Side-chain swaps in a minibinder against a class A beta-lactamase

The target was a class A beta-lactamase catalytic domain-containing protein from Micrococcaceae.

Target sequence: MQRILAENSGYRIGVALADTRDGEQRSYGDGSEFVAASTAKIITAAAYYHLVETGEKSLDVPLGSFDAAFQVKSMVNASSNDAWLLLMQDIGYPKLIEYAASIGISYDPEQNLLTPAEMTDLLKQLSTGKLLNAEHTEELLGYMQQTNNERLIPAAVGPDITVRHKYGELEGYVHDAALLSSGERSYALTIYSWGEDGESEERLAMIHGLTEVVTRALLEK

Starting binder sequence: SNEERVRQVLGDEGFRRFLQIFQREISVPLDDLTEEELKSVIRDFARKRPDDPIARMLYLFFLNR

Predicted starting complex, target first:
């Protein structure tokens, strides 16, 4: 871990890692706030499902040209900004802020800032059923597979590792946040990074290298 | 259209403010911009106005991936 961070010191890099089963979380590099890009779409998805579960919202109502269920899928799996806008407007910024706070995350939709640790904790809570009922949890996790960008964390793991992830990119920010599992082992891994080169070969190699260190140490036994 | 997309992000009041600035700086109608030209205009608009909520919303929803 530290070797790869030192070799890539031209980037701003933050890594958070947690075993989803035991509550321990580790952080490496820069633990401060990053512009989250599309990784924050998971907060919006979880918030909408939560409001469905309280009876305040429905997946079957129209939202734009499609129903809300379609918009959630499009926002998560295809990283649609149009869907994200519609969902955020329907939820409203006050309720979205309140929801994030209720799960331990300080999130302002206008700033769109998250720490790697907050993103990792979000994934951990989601994966362990602490956020949503079983049906909605499985559905949201399903949208996090075979996404519109599989070049980051998913490209660096072996075929026996299940990946559920949300990537994000905005100008120099290139992010991936993933749940990684093999057998009964399950981890949440967030890699946030910023640099002037965007999604370059060097950036991809850095993200792949960090991912491979984690999977070799924790999942290949 | 580009106008409809920008208005949806900003609302009517935000769109009018954006359009006033856009019209002073760009001679081409907003709807005549290509996707890449629109993104370039939004990037420049946000670079000049880092603390403006309108600029942040456009930057997020048009350039985010």

All the structures and binding outcomes described here were computed, not measured.

1. The first variant changed the binder by R43Y/N64Y/R65A. In the starting design, the first parent, R43 formed a salt bridge with target E171, N64 hydrogen-bonded to target S38 and N81, and R65 paired with target E169. The variant was predicted to bind far worse and could not be placed reliably on the target. Losing two salt bridges while enlarging position 64 may have been too much at once.

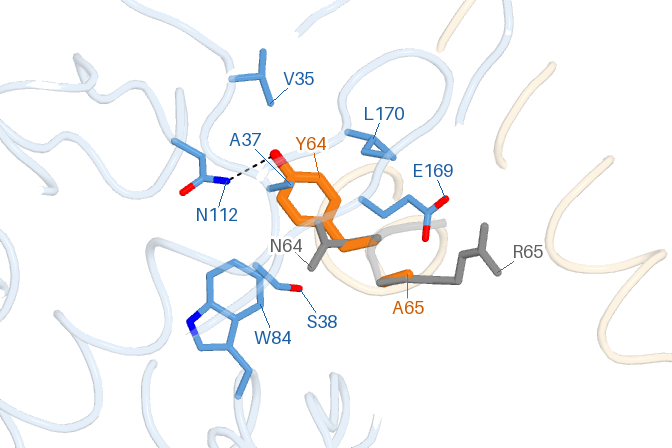
N64Y/R65A near target S38, E169 and L170, with old side chains in gray, new ones in orange and target residues in blue. Each close-up shows one of several predicted models, with close polar atoms joined by dashes; a bond that most other predictions lack is treated as absent in the text.

2. R43H/N64Q/R65H replaced the same binder residues, the partners of target E171, S38, N81 and E169. Predicted affinity decreased sharply, again with no dependable binding geometry. Histidine is short and mostly neutral, a poor stand-in for arginine, and glutamine is longer than asparagine. Either difference could have mattered.

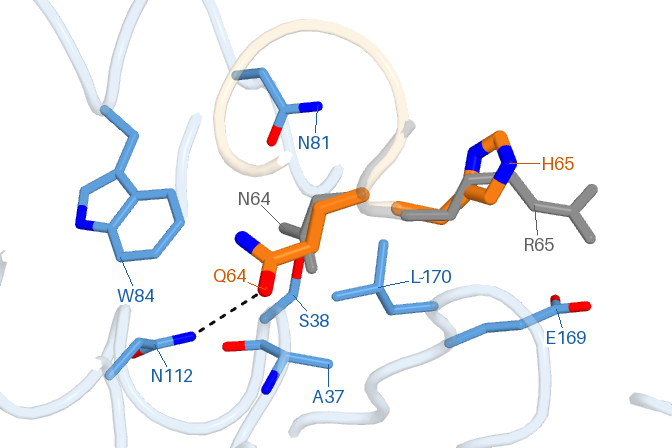
N64Q/R65H beside target S38, N81 and E169.

3. R43Q/R56E/L60M altered the arginines paired with target E171 and E110, along with a leucine resting against target W84 and N112. This variant came out far behind in the prediction, and its contacts were uncertain. One plausible cause was the charge reversal at binder position 56, which would set a glutamate opposite the like-charged target E110.

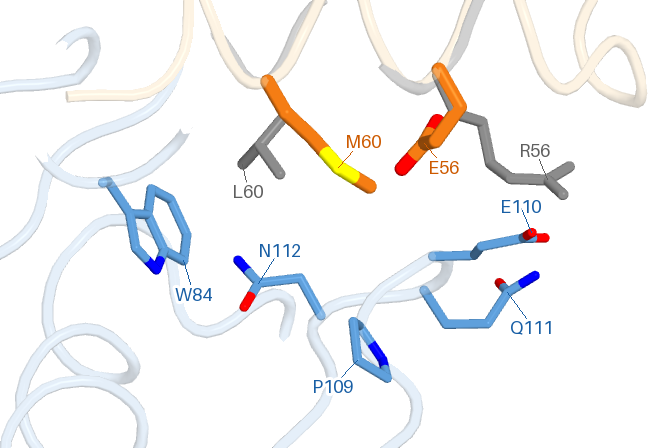
R56E/L60M laid onto the parent's pose, with target W84, E110 and N112.

4. R43Y/L60Y/F61Y put tyrosine in place of the arginine facing target E171 and of two neighbors on the binder's fourth helix. Both neighbors touched target W84, and F61 also reached target L85 and M88. The swaps were expected to reduce affinity greatly, and no clear binding mode emerged. A ring at position 60 may have been too bulky, although its effect was not isolated.

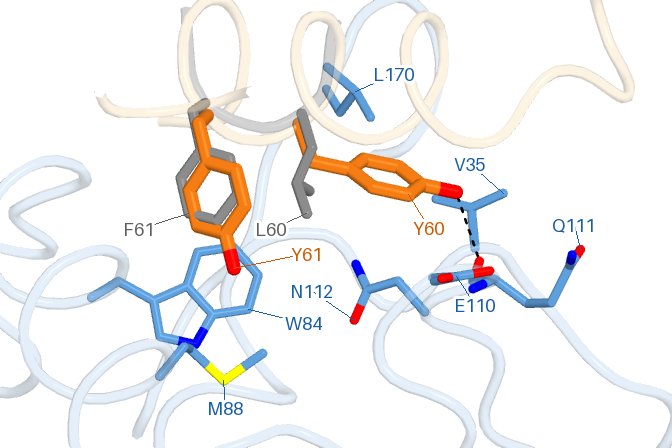
L60Y/F61Y with target W84, M88 and N112.

5. R56Y alone exchanged the arginine that formed a salt bridge with target E110. The variant was predicted to bind worse. The tyrosine lay against target E110 and Q111 and hydrogen-bonded to the Q111 backbone. Those contacts apparently did not make up for losing a flexible, positive side chain beside an acidic residue.

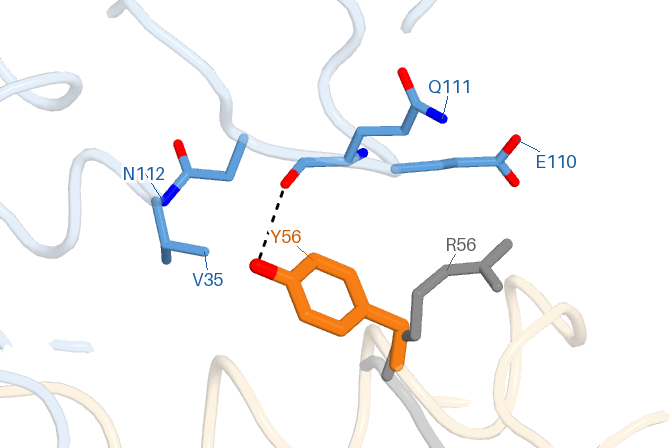
R56Y next to target E110 and Q111.

6. F61L replaced the ring that sat on target W84, L85 and M88. The result was expected to be a weaker binder. Leucine kept the contacts with W84 and L85 and the backbone hydrogen bond to target N81, but fell short of M88. A broad aromatic ring probably covers this hydrophobic patch better than a smaller, branched chain.

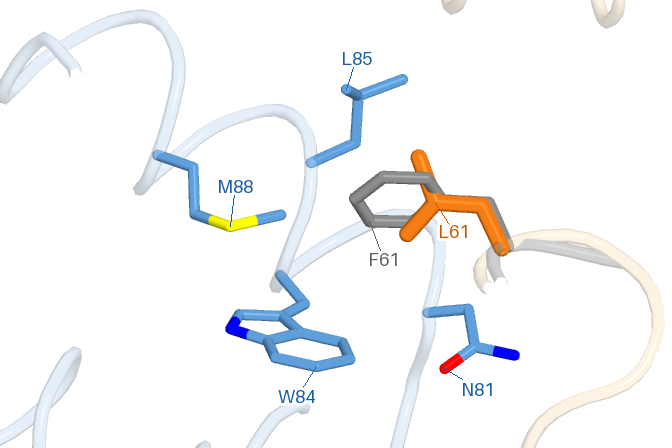
F61L with target N81, W84, L85 and M88.

7. V9L/L60V/N64I changed binder residues touching target L85, W84/N112 and A37/S38/N81, respectively. Predicted affinity fell steeply, and the binder's position was left unresolved. Valine may have been too short for position 60, where it would also favor a helix less than leucine, and isoleucine may have suited the polar surroundings of position 64 poorly.

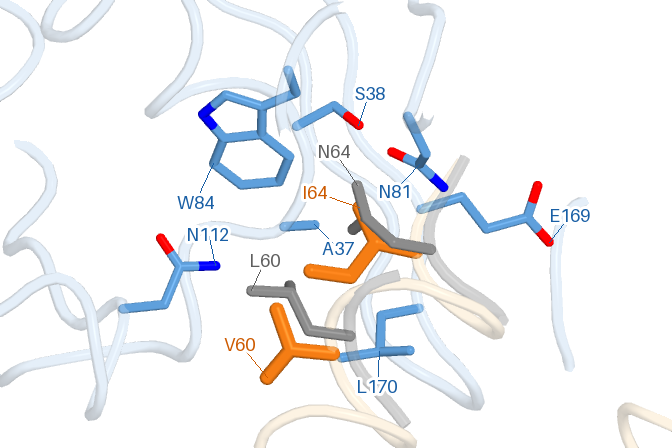
L60V/N64I near target S38, N81, W84 and N112.

8. In Q8W/R56F/L60H, the outgoing glutamine had touched target L85 and made a backbone hydrogen bond to target Q89. The arginine had paired with target E110, and the leucine had met target W84 and N112. The variant was predicted to bind far worse, with no trustworthy model of the complex. The lost charge at 56 echoed R56Y, but a bulky tryptophan or a polar histidine could also have contributed.

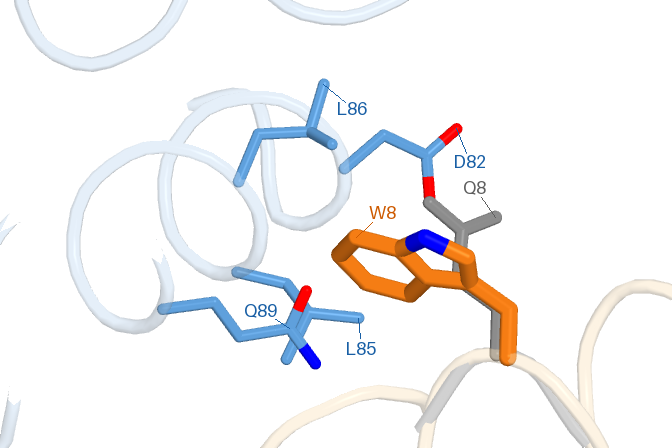
Q8W superimposed on the parent's pose, with target L85 and Q89.

9. N64S shortened a binder loop residue that touched target A37 and hydrogen-bonded to target S38 and N81. It was predicted to bind better and became the parent. Serine retained only the backbone hydrogen bond to N81, and binder R65 now lay near the like-charged target R151, so the contacts did not explain the gain. Perhaps a smaller residue simply fitted with less strain.

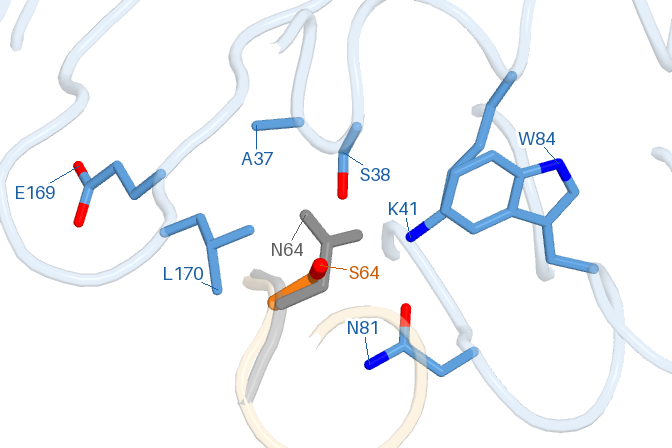
N64S among target A37, S38 and N81.

10. R43S removed the arginine that leaned on target E171 and formed a salt bridge with it. Predicted affinity was about the same, and the parent was kept. Both the serine and binder Y59 hydrogen-bonded to E171, which may have compensated. This suggested that losing the R43 charge did not by itself explain the earlier large drops.

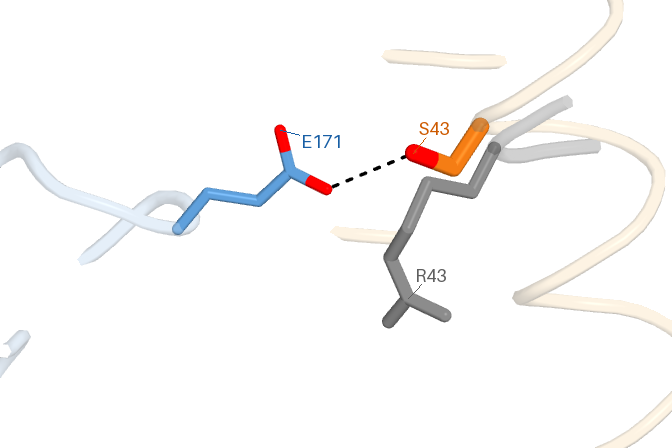
R43S opposite target E171.

11. R43K/M57Q/L63M changed that arginine and two binder residues with only glancing contacts: M57 at target Y93, and L63 at target E169, L170 and E171. The variant came out behind in the prediction. Lysine preserved the salt bridge, glutamine hydrogen-bonded to Y93, and binder Y59 gained a hydrogen bond to E171, while M63 stayed peripheral. These contacts offered no clear reason for the decline.

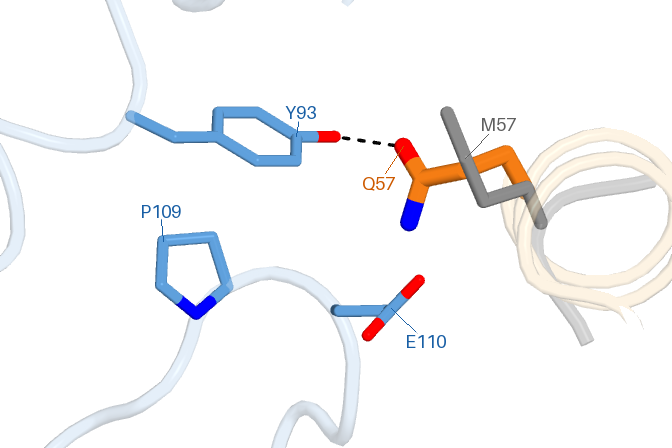
M57Q with target Y93, P109 and E110.

12. S64T added a methyl group to the serine, whose backbone hydrogen-bonded to target N81. Predicted binding was essentially unchanged, so serine stayed. Threonine kept that bond and also touched target A37 and S38. The site seemed to accept either small hydroxyl side chain without rewarding the extra contact.

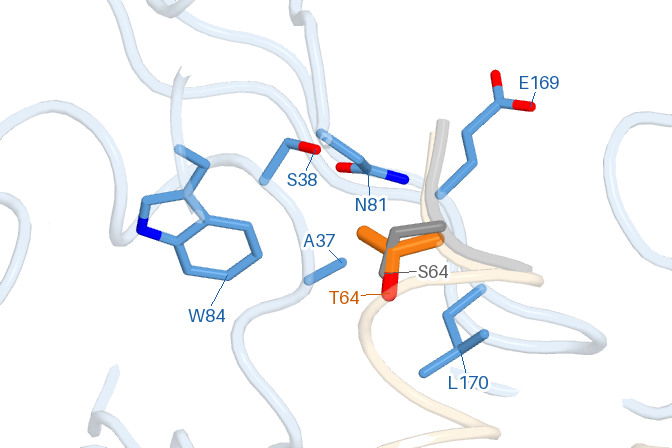
S64T beside target A37, S38 and N81.

13. P53R/L60M/F61Y reworked the binder's fourth helix, where P53 grazed target E110, L60 met target W84 and N112, and F61 covered target W84, L85 and M88. The swaps were expected to enhance affinity, and all were carried forward. R53 settled against target E110, and binder R56 gained a hydrogen bond to that residue's backbone. M60 and Y61 kept their predecessors' partners except M88, so that contact appeared dispensable. Extra positive charge near E110 or methionine's flexibility may have helped, but no single swap could be credited.

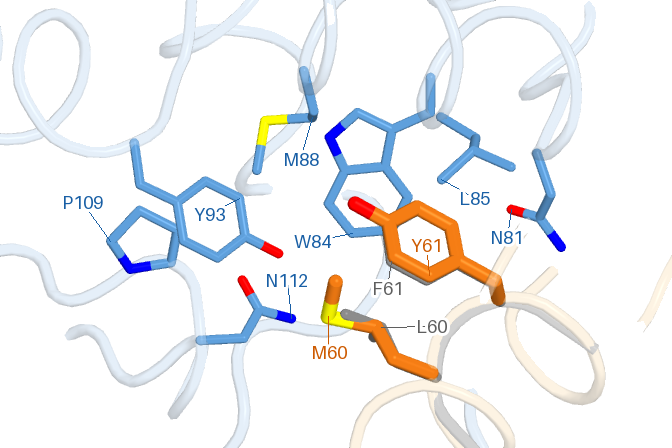
L60M/F61Y with target W84, L85, M88 and N112.

14. R53L/Y61K/S64V replaced the arginine on target E110, the ring on target W84 and L85, and the serine by target N81. This was expected to be a much weaker binder, and its placement was too uncertain to read contacts from. Putting a charged lysine on a hydrophobic patch was a likely cost, possibly compounded by losing the charge at 53 and the hydroxyl at 64.

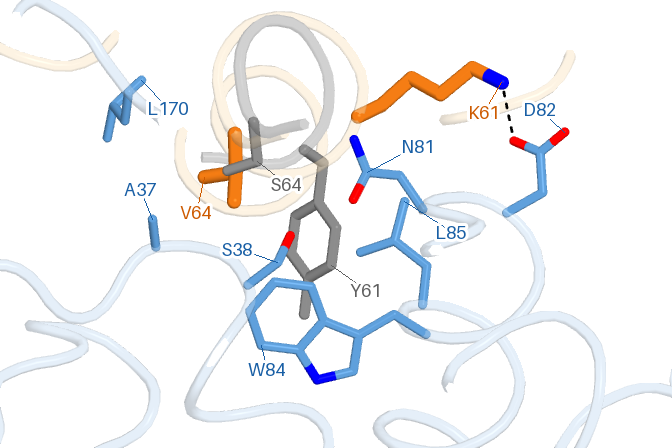
Y61K/S64V near target S38, N81, W84 and L85.

15. V9W/R56H/Y59H changed binder residues contacting target L85, E110/Q111 and L170/E171, respectively. Predicted affinity decreased greatly. Tryptophan reached target M88 as well as L85, binder R5 paired with target D82, and H59 hydrogen-bonded to E171 but left L170. Meanwhile H56 only brushed E110 and Q111, and binder R53 lost its contact with E110. The loosened hold on that target loop may have outweighed the additions.

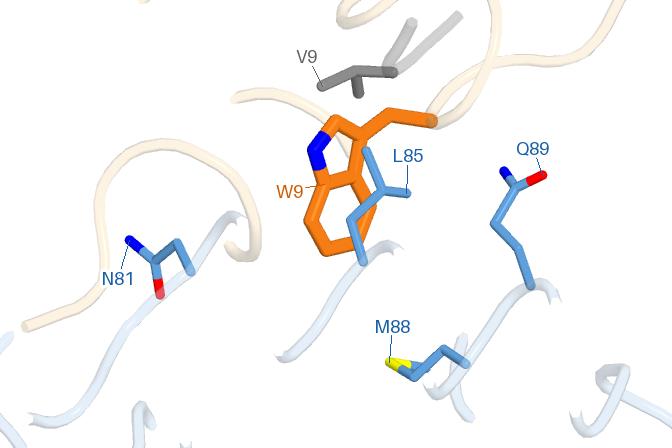
V9W with target L85, M88 and Q89.

16. R43M/R56V/Y59F put hydrophobic side chains in place of the arginines at target E171 and E110/Q111, and took the hydroxyl off the ring against target L170 and E171. The variant finished far behind in the prediction, without a convincing bound arrangement. Stripping polar partners from two acidic sites was probably costly, in line with the earlier swaps of binder R56.

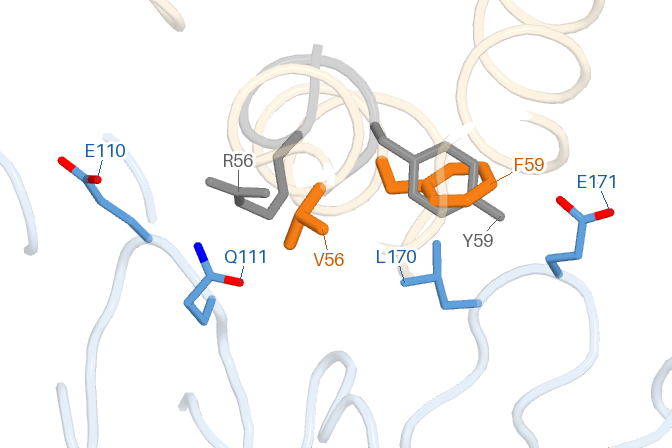
R56V/Y59F with target E110, Q111, L170 and E171.

17. D31N neutralized a binder loop residue that had no lasting contact with the target. The variant was predicted to bind about as well as the parent and was not kept. Asparagine did not engage the target either, which likely explained the lack of effect.

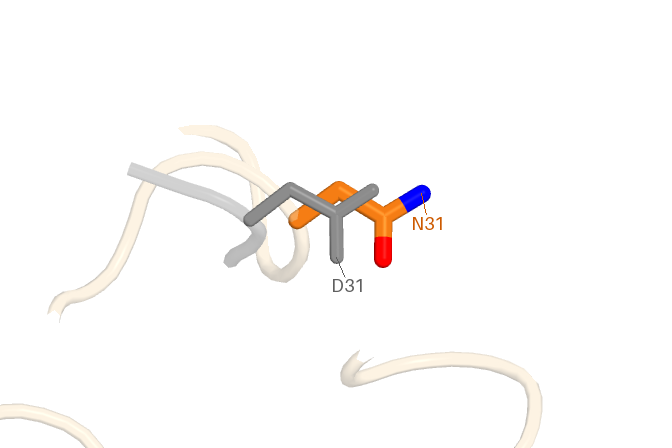
D31N, with no target residue near enough to draw.

18. R17N/I54D/Y59Q changed two binder residues without consistent target contacts, plus the tyrosine on target L170 and E171. Predicted affinity increased, making this the new parent. N17 and D54 remained unengaged, and Q59 touched only L170. Binder D51 gained a backbone hydrogen bond to target Q111, while binder R56 reached target V35 and moved its hydrogen bond from the backbone of target E110 to that of Q111. Binder Y61 lost its backbone bond to target N81. A subtle reseating of the fourth helix may have helped, though which swap caused it was unclear.

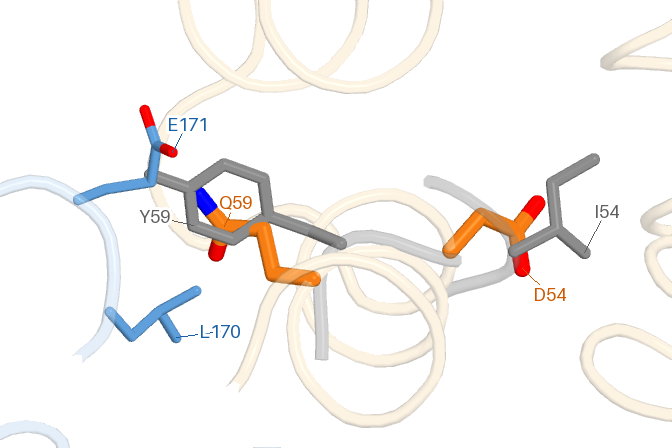
I54D/Y59Q with target L170 and E171.

That last variant was the best overall. It carried R17N/P53R/I54D/Y59Q/L60M/F61Y/N64S and was predicted to bind far better than the starting design, with a confidently modelled interface.

Final binder sequence: SNEERVRQVLGDEGFRNFLQIFQREISVPLDDLTEEELKSVIRDFARKRPDDRDARMLQMYFLSR

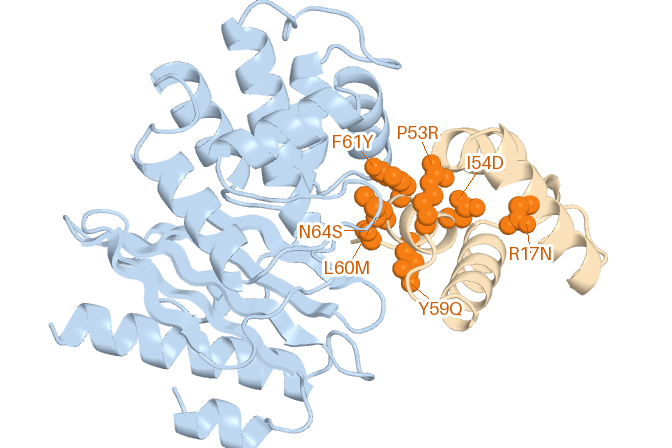
The final complex, with the target in pale blue, the binder in pale orange and side chains that differ from the start as orange spheres.

For this target, the predictions favor hydrophobic cover over its W84 and L85: an aromatic ring at binder position 61 and methionine or leucine at 60, supported by binder Q8 and V9. They also favor arginines facing the target's E110/Q111 loop. In the final model, binder R53 made the salt bridge to E110 while R56 hydrogen-bonded to Q111, and every variant that replaced R56 fell behind.

At the binder's tail, the predictions favor a small serine or threonine at 64. The neighboring R65 formed salt bridges with target E169 and E199, although it was never swapped alone. The side facing target L170 and E171 looked more forgiving, accepting serine at binder position 43 and, alongside other swaps, glutamine at 59.

The clearest things to avoid are giving up the arginine at 56 and the ring at 61. Larger residues at 64, and tyrosine, histidine or valine at 60, are also suspect, though they appeared only in combinations. Extra contacts alone were a poor guide to predicted affinity.